# Editing a minibinder against an HMA domain

The target is an HMA domain-containing protein from the Microgenomates group: MFGLFNKKPRGETITLSIDGMHCVSCSMNIDGTLEELNGVIESKTNYASGKTVIVYDPKTFSLEKSRKAIEALGYSVS

The starting design was this 67-residue minibinder: PPPPPPPGPAADDELMKLLFKKARRRLGGRLPVQEAVAMVQRFMREAADDDEDTIIRRFERLLDAMQ

The two are predicted to dock like this:
Amino acid sequence: MFGLFNKKPRGETITLSIDGMHCVSCSMNIDGTLEELNGVIESKTNYASGKTVIVYDPKTFSLEKSRKAIEALGYSVS
Amino acid sequence: PPPPPPPGPAADDELMKLLFKKARRRLGGRLPVQEAVAMVQRFMREAADDDEDTIIRRFERLLDAMQ
């Protein structure tokens, strides 16, 4: 049962620059919201650096849906 | 100039994100994202004097009670 800890392909990654994050709760809101979208496997947001790294399935992922979801929370995506 | 960061801010932030991921994995859509954030923040505030292992164990018991 080592599939999660083995070197298994998880999908592709993209890094977004996000303005307006000021605390760890911003990071958690963004990560939780993005991980509910189709094609998003994992989201890791660092509010201090202003970066969100998304691991995604390219067959179903929509960058536009992710960007709009982040903007709906009140943040700006570069 | 911005003030220096307090001792251990990254560790508290990482623990909060860990608890948040545990709640989302355990409860999924049964717990809206904003409620999960608030629950973790409240829990961390109330457990501020506990060590990390105690905090994690107590949080896991909270999640068990919510299933």

The site combined a helical face of the target (Val24 to Glu36) with a neighboring strand (Glu42 to Thr45) and Tyr47 in a loop. The binder's first helix ran across both, while its second met the helical face. All structures and binding outcomes here were computational predictions, and none was measured.

Edits below are to the binder, and the contact partners named belong to the target. Each round was compared with the incumbent, the best design up to then.

## Round 1

The edit was Asp12 to Ala, at a first-helix position with no lasting target contact. It ranked higher and became the incumbent.

Ala12 made no contact either, and the binder's Met16 lost its packing against Met28, so the contacts did not explain the gain. Alanine may simply have suited the helix better.

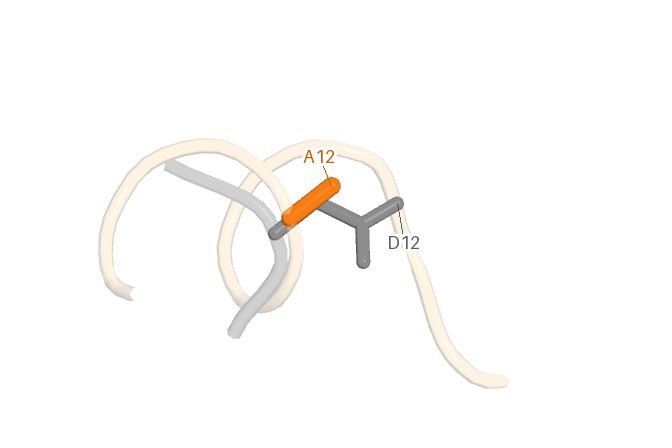
Asp12 to Ala, with no target residue near enough to draw; close-ups show old side chains in gray, new ones in orange and target residues in blue. The close-ups each come from a single predicted structure, whose polar contacts are dashed; the text follows the consensus of the predictions, so the two can differ.

## Round 2

Two second-helix edits came together: Val33 to Ala and Gln41 to Tyr. Val33 had rested on Gly32, while Gln41 only grazed Ser25 and Met28. The pair was predicted to be severely damaging and was dropped.

No reliable bound structure emerged. Alanine may have left a gap over the glycine, or tyrosine may have crowded the interface.

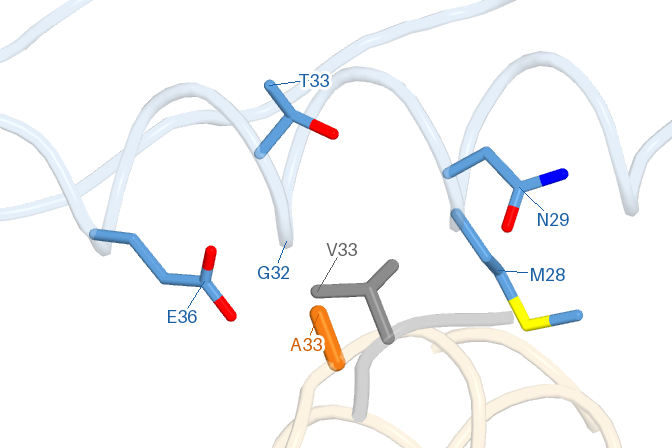
Val33 to Ala, with target Met28, Asn29, Gly32, Thr33 and Glu36.

## Round 3

This round combined Lys17 to Gln with Met39 to Leu. Lys17 had packed against Val24 and hydrogen-bonded to the Thr45 backbone; Met39 had no regular partner. The combination was predicted to boost binding, and both edits were kept.

Gln17 preserved lysine's contacts, Leu39 stayed off the target, and the binder's Val37 lost touch with Asn29. A neutral hydrogen-bonding group may sit more comfortably near the target's Lys44, though leucine could equally have helped the fold.

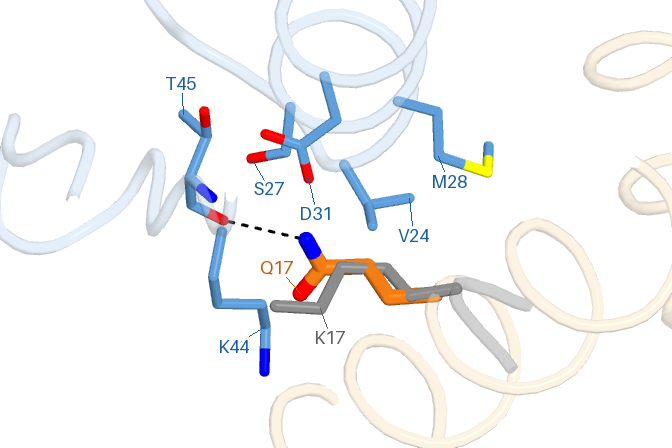
Lys17 to Gln, with target Val24, Ser27, Met28, Asp31, Lys44 and Thr45.

## Round 4

The edits were Glu14 to Asp, Lys21 to Tyr and Val37 to Arg. Glu14 had paired with Lys44, and Val37 had lain against Ser25 and Met28. Lys21 had formed salt bridges with Asp31 and Glu35 and a hydrogen bond to the Ser43 backbone. The variant ranked far lower and was discarded.

Its placement on the target was uncertain. Removing a positive charge from an acidic patch and pushing arginine against methionine were both plausible causes.

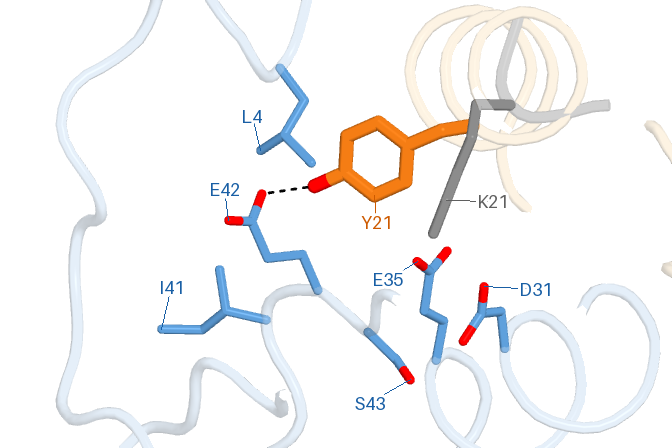
Lys21 to Tyr, with target residues including Asp31, Glu35, Glu42 and Ser43.

## Round 5

Asp13 to Lys was paired with Arg25 to Lys. Asp13 had packed against Val24 and Tyr47, hydrogen-bonding to the latter, and Arg25 had formed a salt bridge with Glu42. Predicted binding diminished sharply, so the incumbent stayed.

Lys13 kept the packing but lost the hydrogen bond, probably because it cannot accept one from a tyrosine hydroxyl. Lys25 did not hold Glu42 despite retaining the charge. Either loss could have mattered.

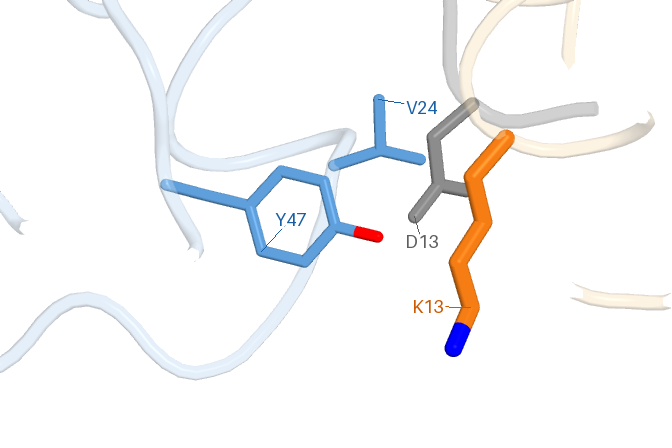
Asp13 to Lys, with target Val24 and Tyr47.

## Round 6

Next came Asp13 to Ser, Gln17 to Lys and Phe20 to Val. Asp13 and Gln17 had flanked Val24, bonding to Tyr47 and Thr45 respectively, while Phe20 covered Met28 and Gly32. The set was predicted to be highly damaging and was not kept.

The model found no convincing way to dock it. Lysine at 17 had been compatible with docking earlier, which cast more suspicion on the smaller side chains at 13 and 20.

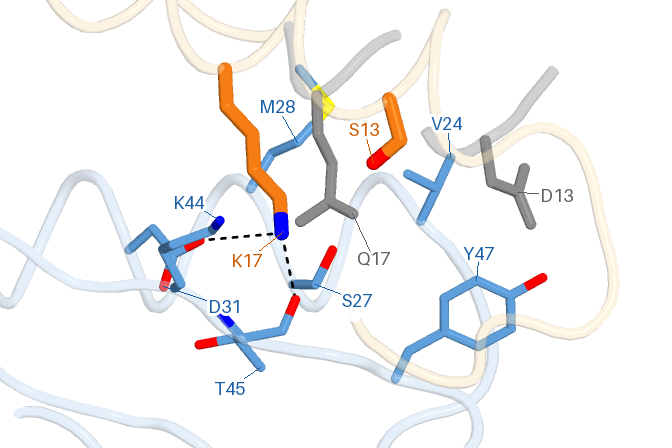
Gln17 to Lys and Asp13 to Ser, with target residues including Val24, Thr45 and Tyr47.

## Round 7

The edits were Met16 to Arg, Phe20 to Asn and Val37 to Ala. Met16 had touched Val24, Phe20 had covered Met28 and Gly32, and Val37 had met Ser25 and Met28. This variant ranked much lower, leaving the incumbent in place.

No dependable complex was predicted. Making two nonpolar contacts polar and shrinking another probably stripped too much cover from Val24 and Met28.

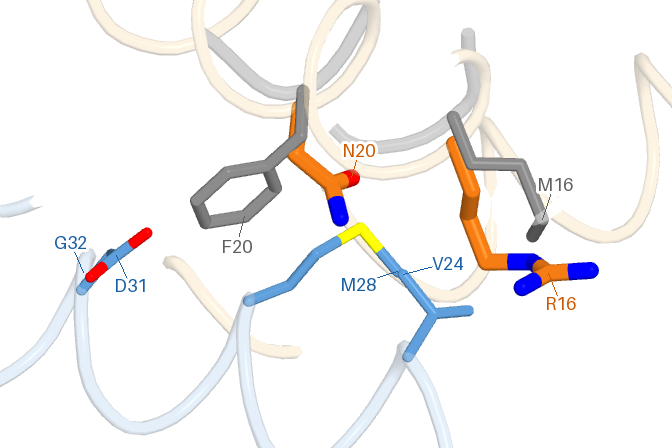
Phe20 to Asn and Met16 to Arg, overlaid on the incumbent's pose, with target Val24, Met28, Asp31 and Gly32.

## Round 8

This round tried Phe20 to Tyr, Arg24 to Lys and Val33 to Phe. Phe20 and Val33 had both sat on Gly32, with Phe20 also on Met28, and Arg24 had paired with Glu36. A steep fall in predicted binding ruled the set out.

Tyr20 kept its packing, and Lys24 kept the salt bridge while also touching Gly32. Phe33 lay against Met28 and Asn29 instead of Gly32. Elsewhere, the binder's Gln17 left Val24 and bonded to Asp31, Pro9 reached Ala48, and Met16 regained Met28. The extra bulk may have shifted the binder into a poorer fit despite these new contacts.

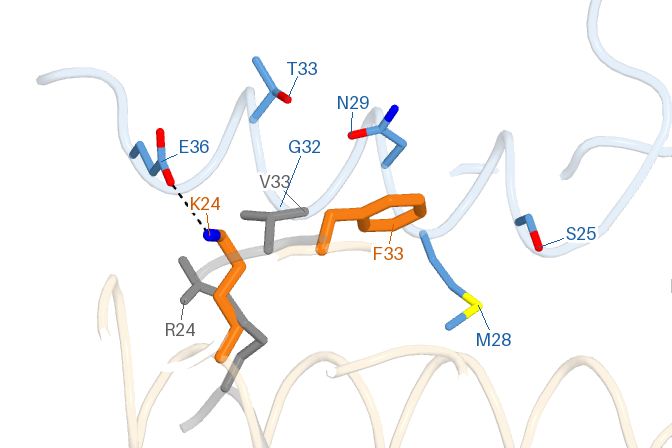
Val33 to Phe and Arg24 to Lys, with target residues including Met28, Asn29, Gly32 and Glu36.

## Round 9

Asp13 to Ser and Phe20 to Tyr were tried together, altering the contacts with Val24 and Tyr47 and with Met28 and Gly32. The pair ranked far below the incumbent and was set aside.

The binding mode could not be established. Serine may have been too short to reach Tyr47, or tyrosine's hydroxyl awkward to bury; neither edit was tested alone.

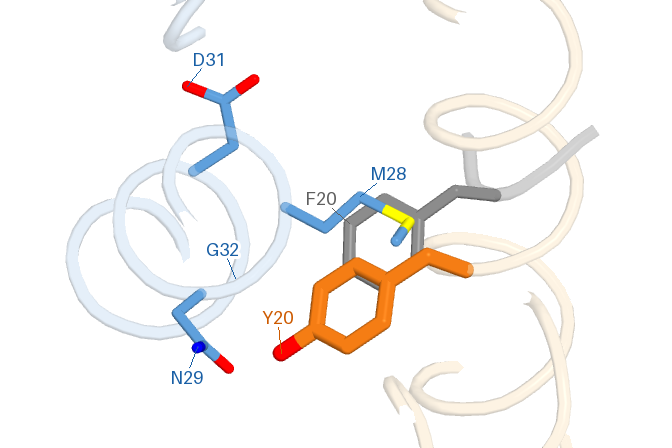
Phe20 to Tyr, with target Met28, Asn29, Asp31 and Gly32.

## Round 10

The edits were Asp13 to Tyr, Arg24 to Lys and Val37 to Phe. The old residues had engaged Val24 and Tyr47, Glu36, and Ser25 and Met28, respectively. Together the edits were predicted to diminish binding greatly, and none was retained.

No trustworthy pose resulted. Since Lys24 had reached Glu36 in round 8, the large rings replacing compact side chains seemed likelier culprits.

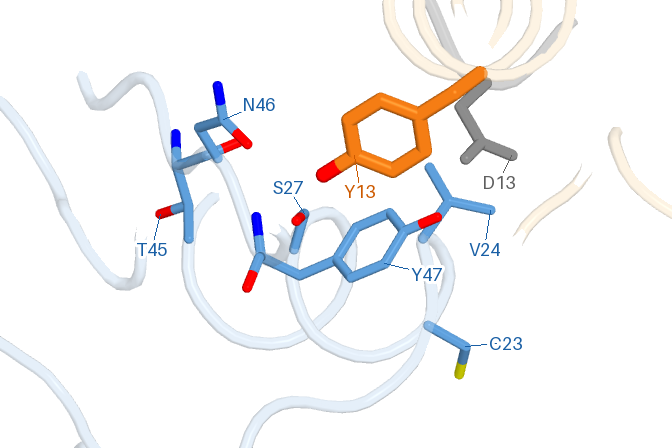
Asp13 to Tyr, overlaid on the incumbent's pose, with target residues including Val24, Thr45 and Tyr47.

## Round 11

The single edit Lys21 to Met replaced the partner of Asp31, Glu35 and the Ser43 backbone. It was predicted to be damaging, and lysine stayed.

Met21 held no lasting contact, although the binder's Gln17 gained packing against Lys44. Methionine has similar length but no charged amine, so the loss suggested that this acidic patch needed the polar tip.

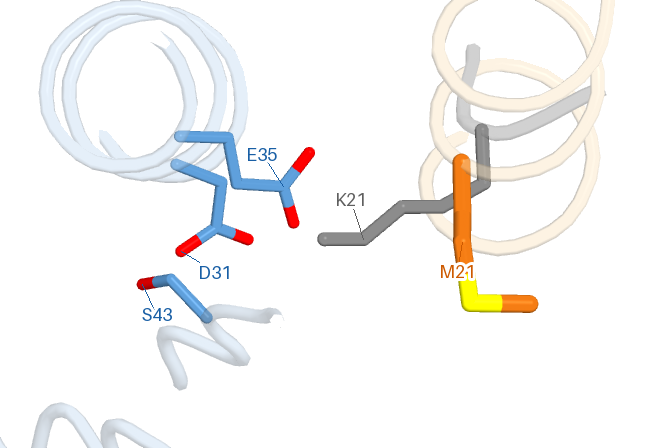
Lys21 to Met, with target Asp31, Glu35 and Ser43.

## Round 12

Gln17 to Phe changed the residue that packed against Val24 and bonded to the Thr45 backbone. The variant ranked lower and was not carried forward.

Phe17 spread across Ser27, Met28, Asp31 and Lys44, and the binder's Met16 regained Met28. That broader packing apparently did not repay the loss of the Val24 contact and the backbone hydrogen bond, which both lysine and glutamine had supplied.

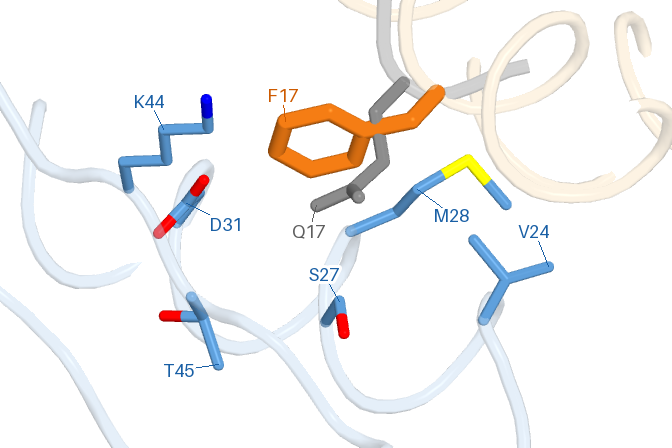
Gln17 to Phe, with target Val24, Ser27, Met28, Asp31, Lys44 and Thr45.

## Round 13

This round combined Pro5 to Ile, Pro9 to Ser and Gln41 to Glu. Neither proline, in the N-terminal loop, had a regular partner, and Gln41 only brushed Ser25 and Met28. The set was predicted to be advantageous and became the incumbent.

Glu41 hydrogen-bonded to Ser25, and the binder's Val40 now packed against Met28. Ile5 and Ser9 made no lasting contact. A carboxylate accepting a bond from serine offered a plausible explanation, but the loop edits may have contributed.

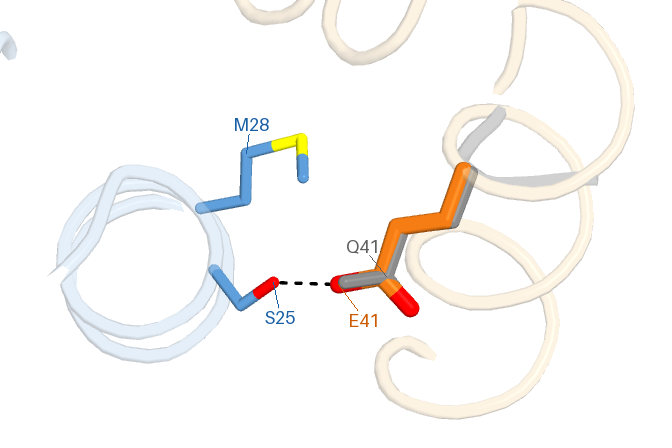
Gln41 to Glu, with target Ser25 and Met28.

## Round 14

The edits were Phe20 to Ile, Arg24 to Phe and Val37 to Asn. Phe20 and Val37 had shared Met28, also touching Gly32 and Ser25 respectively, while Arg24 paired with Glu36. The variant ranked far lower and was dropped.

It had no well-defined docking position. Losing a salt bridge while disturbing the packing around Met28 was probably too much.

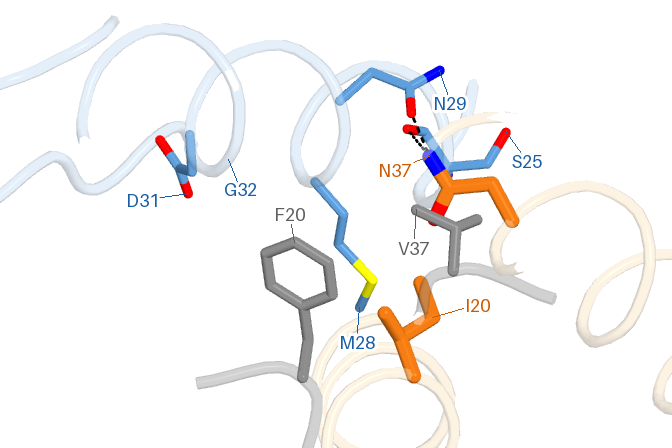
Val37 to Asn and Phe20 to Ile, with target Ser25, Met28, Asn29, Asp31 and Gly32.

## Round 15

Glu14 to Asp, Phe20 to Leu and Val37 to Ile altered the partners of Lys44, of Met28 and Gly32, and of Ser25 and Met28. They were predicted to be very damaging, and the incumbent remained.

The shorter Asp14 lost Lys44, Leu20 touched only Met28, and Ile37 traded Ser25 for Asn29. The binder's Val40 left Met28, while Glu41 packed against it and Val33 reached Glu36. Each edit preserved chemical class, suggesting that reach and shape mattered too.

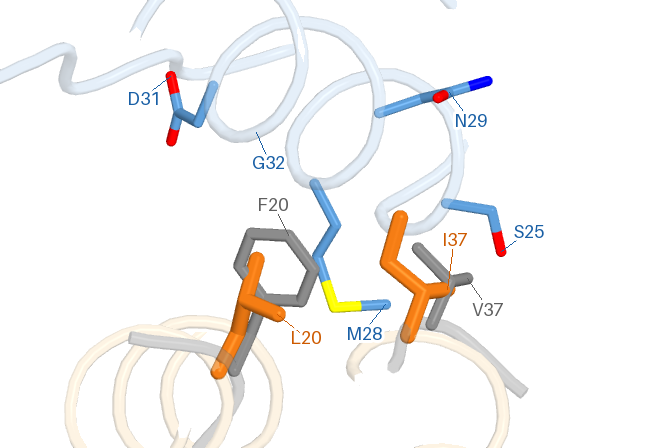
Val37 to Ile and Phe20 to Leu, with target Ser25, Met28, Asn29, Asp31 and Gly32.

## Round 16

The edit was Leu27 to Phe, at a first-helix position without a lasting target contact. It was predicted to be tolerated, ranking about level, and the incumbent was retained.

Phe27 also stayed off the target, consistent with the neutral result.

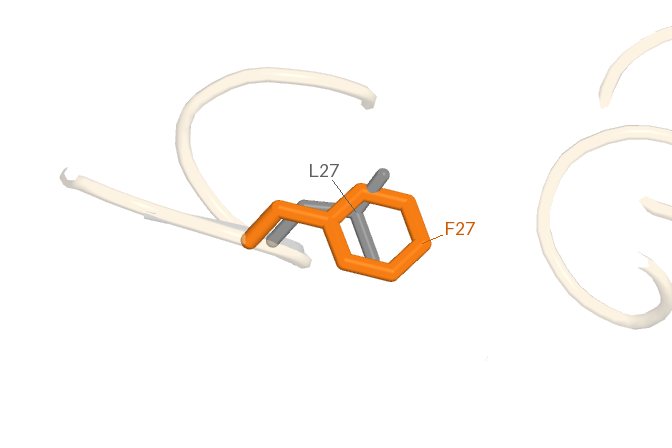
Leu27 to Phe, with no target residue near enough to draw.

## What the predictions favor

The best design came from round 13: PPPPIPPGSAAADELMQLLFKKARRRLGGRLPVQEAVALVERFMREAADDDEDTIIRRFERLLDAMQ

It carried Pro5 to Ile, Pro9 to Ser, Asp12 to Ala, Lys17 to Gln, Met39 to Leu and Gln41 to Glu. It ranked far above the start, with a confidently predicted interface.

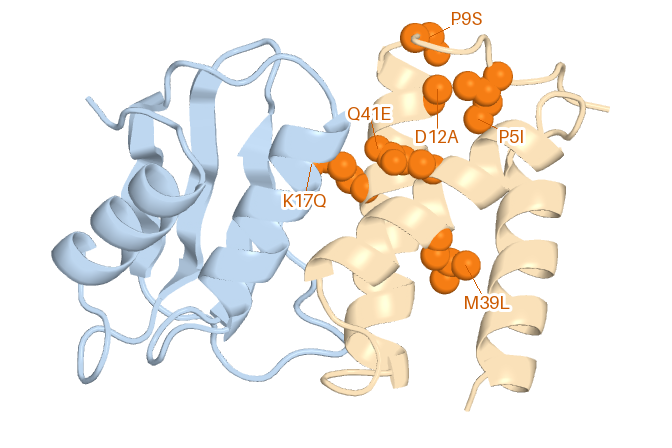
The final complex, with the target pale blue, the binder pale orange and side chains differing from the start as orange spheres.

The predictions favor a closely fitted nonpolar center: binder Met16, Phe20, Val37 and Val40 around the target's Met28, with Phe20 and Val33 over Gly32. Every variant that changed position 20, 33 or 37 ranked far lower, though always with other edits present.

Around that center, they favor specific polar partners. Single edits supported a positive side chain at binder position 21 for Asp31, Glu35 and the Ser43 backbone, and a hydrogen-bond donor at 17 for the Thr45 backbone. Less direct evidence supported hydrogen-bond acceptors at 13 for Tyr47 and at 41 for Ser25, a full-length glutamate at 14 for Lys44, and arginines at 24 and 25 for Glu36 and Glu42.

They argue against trading those polar bonds for hydrophobic bulk, shortening salt-bridge partners, or changing the size or polarity of the central side chains.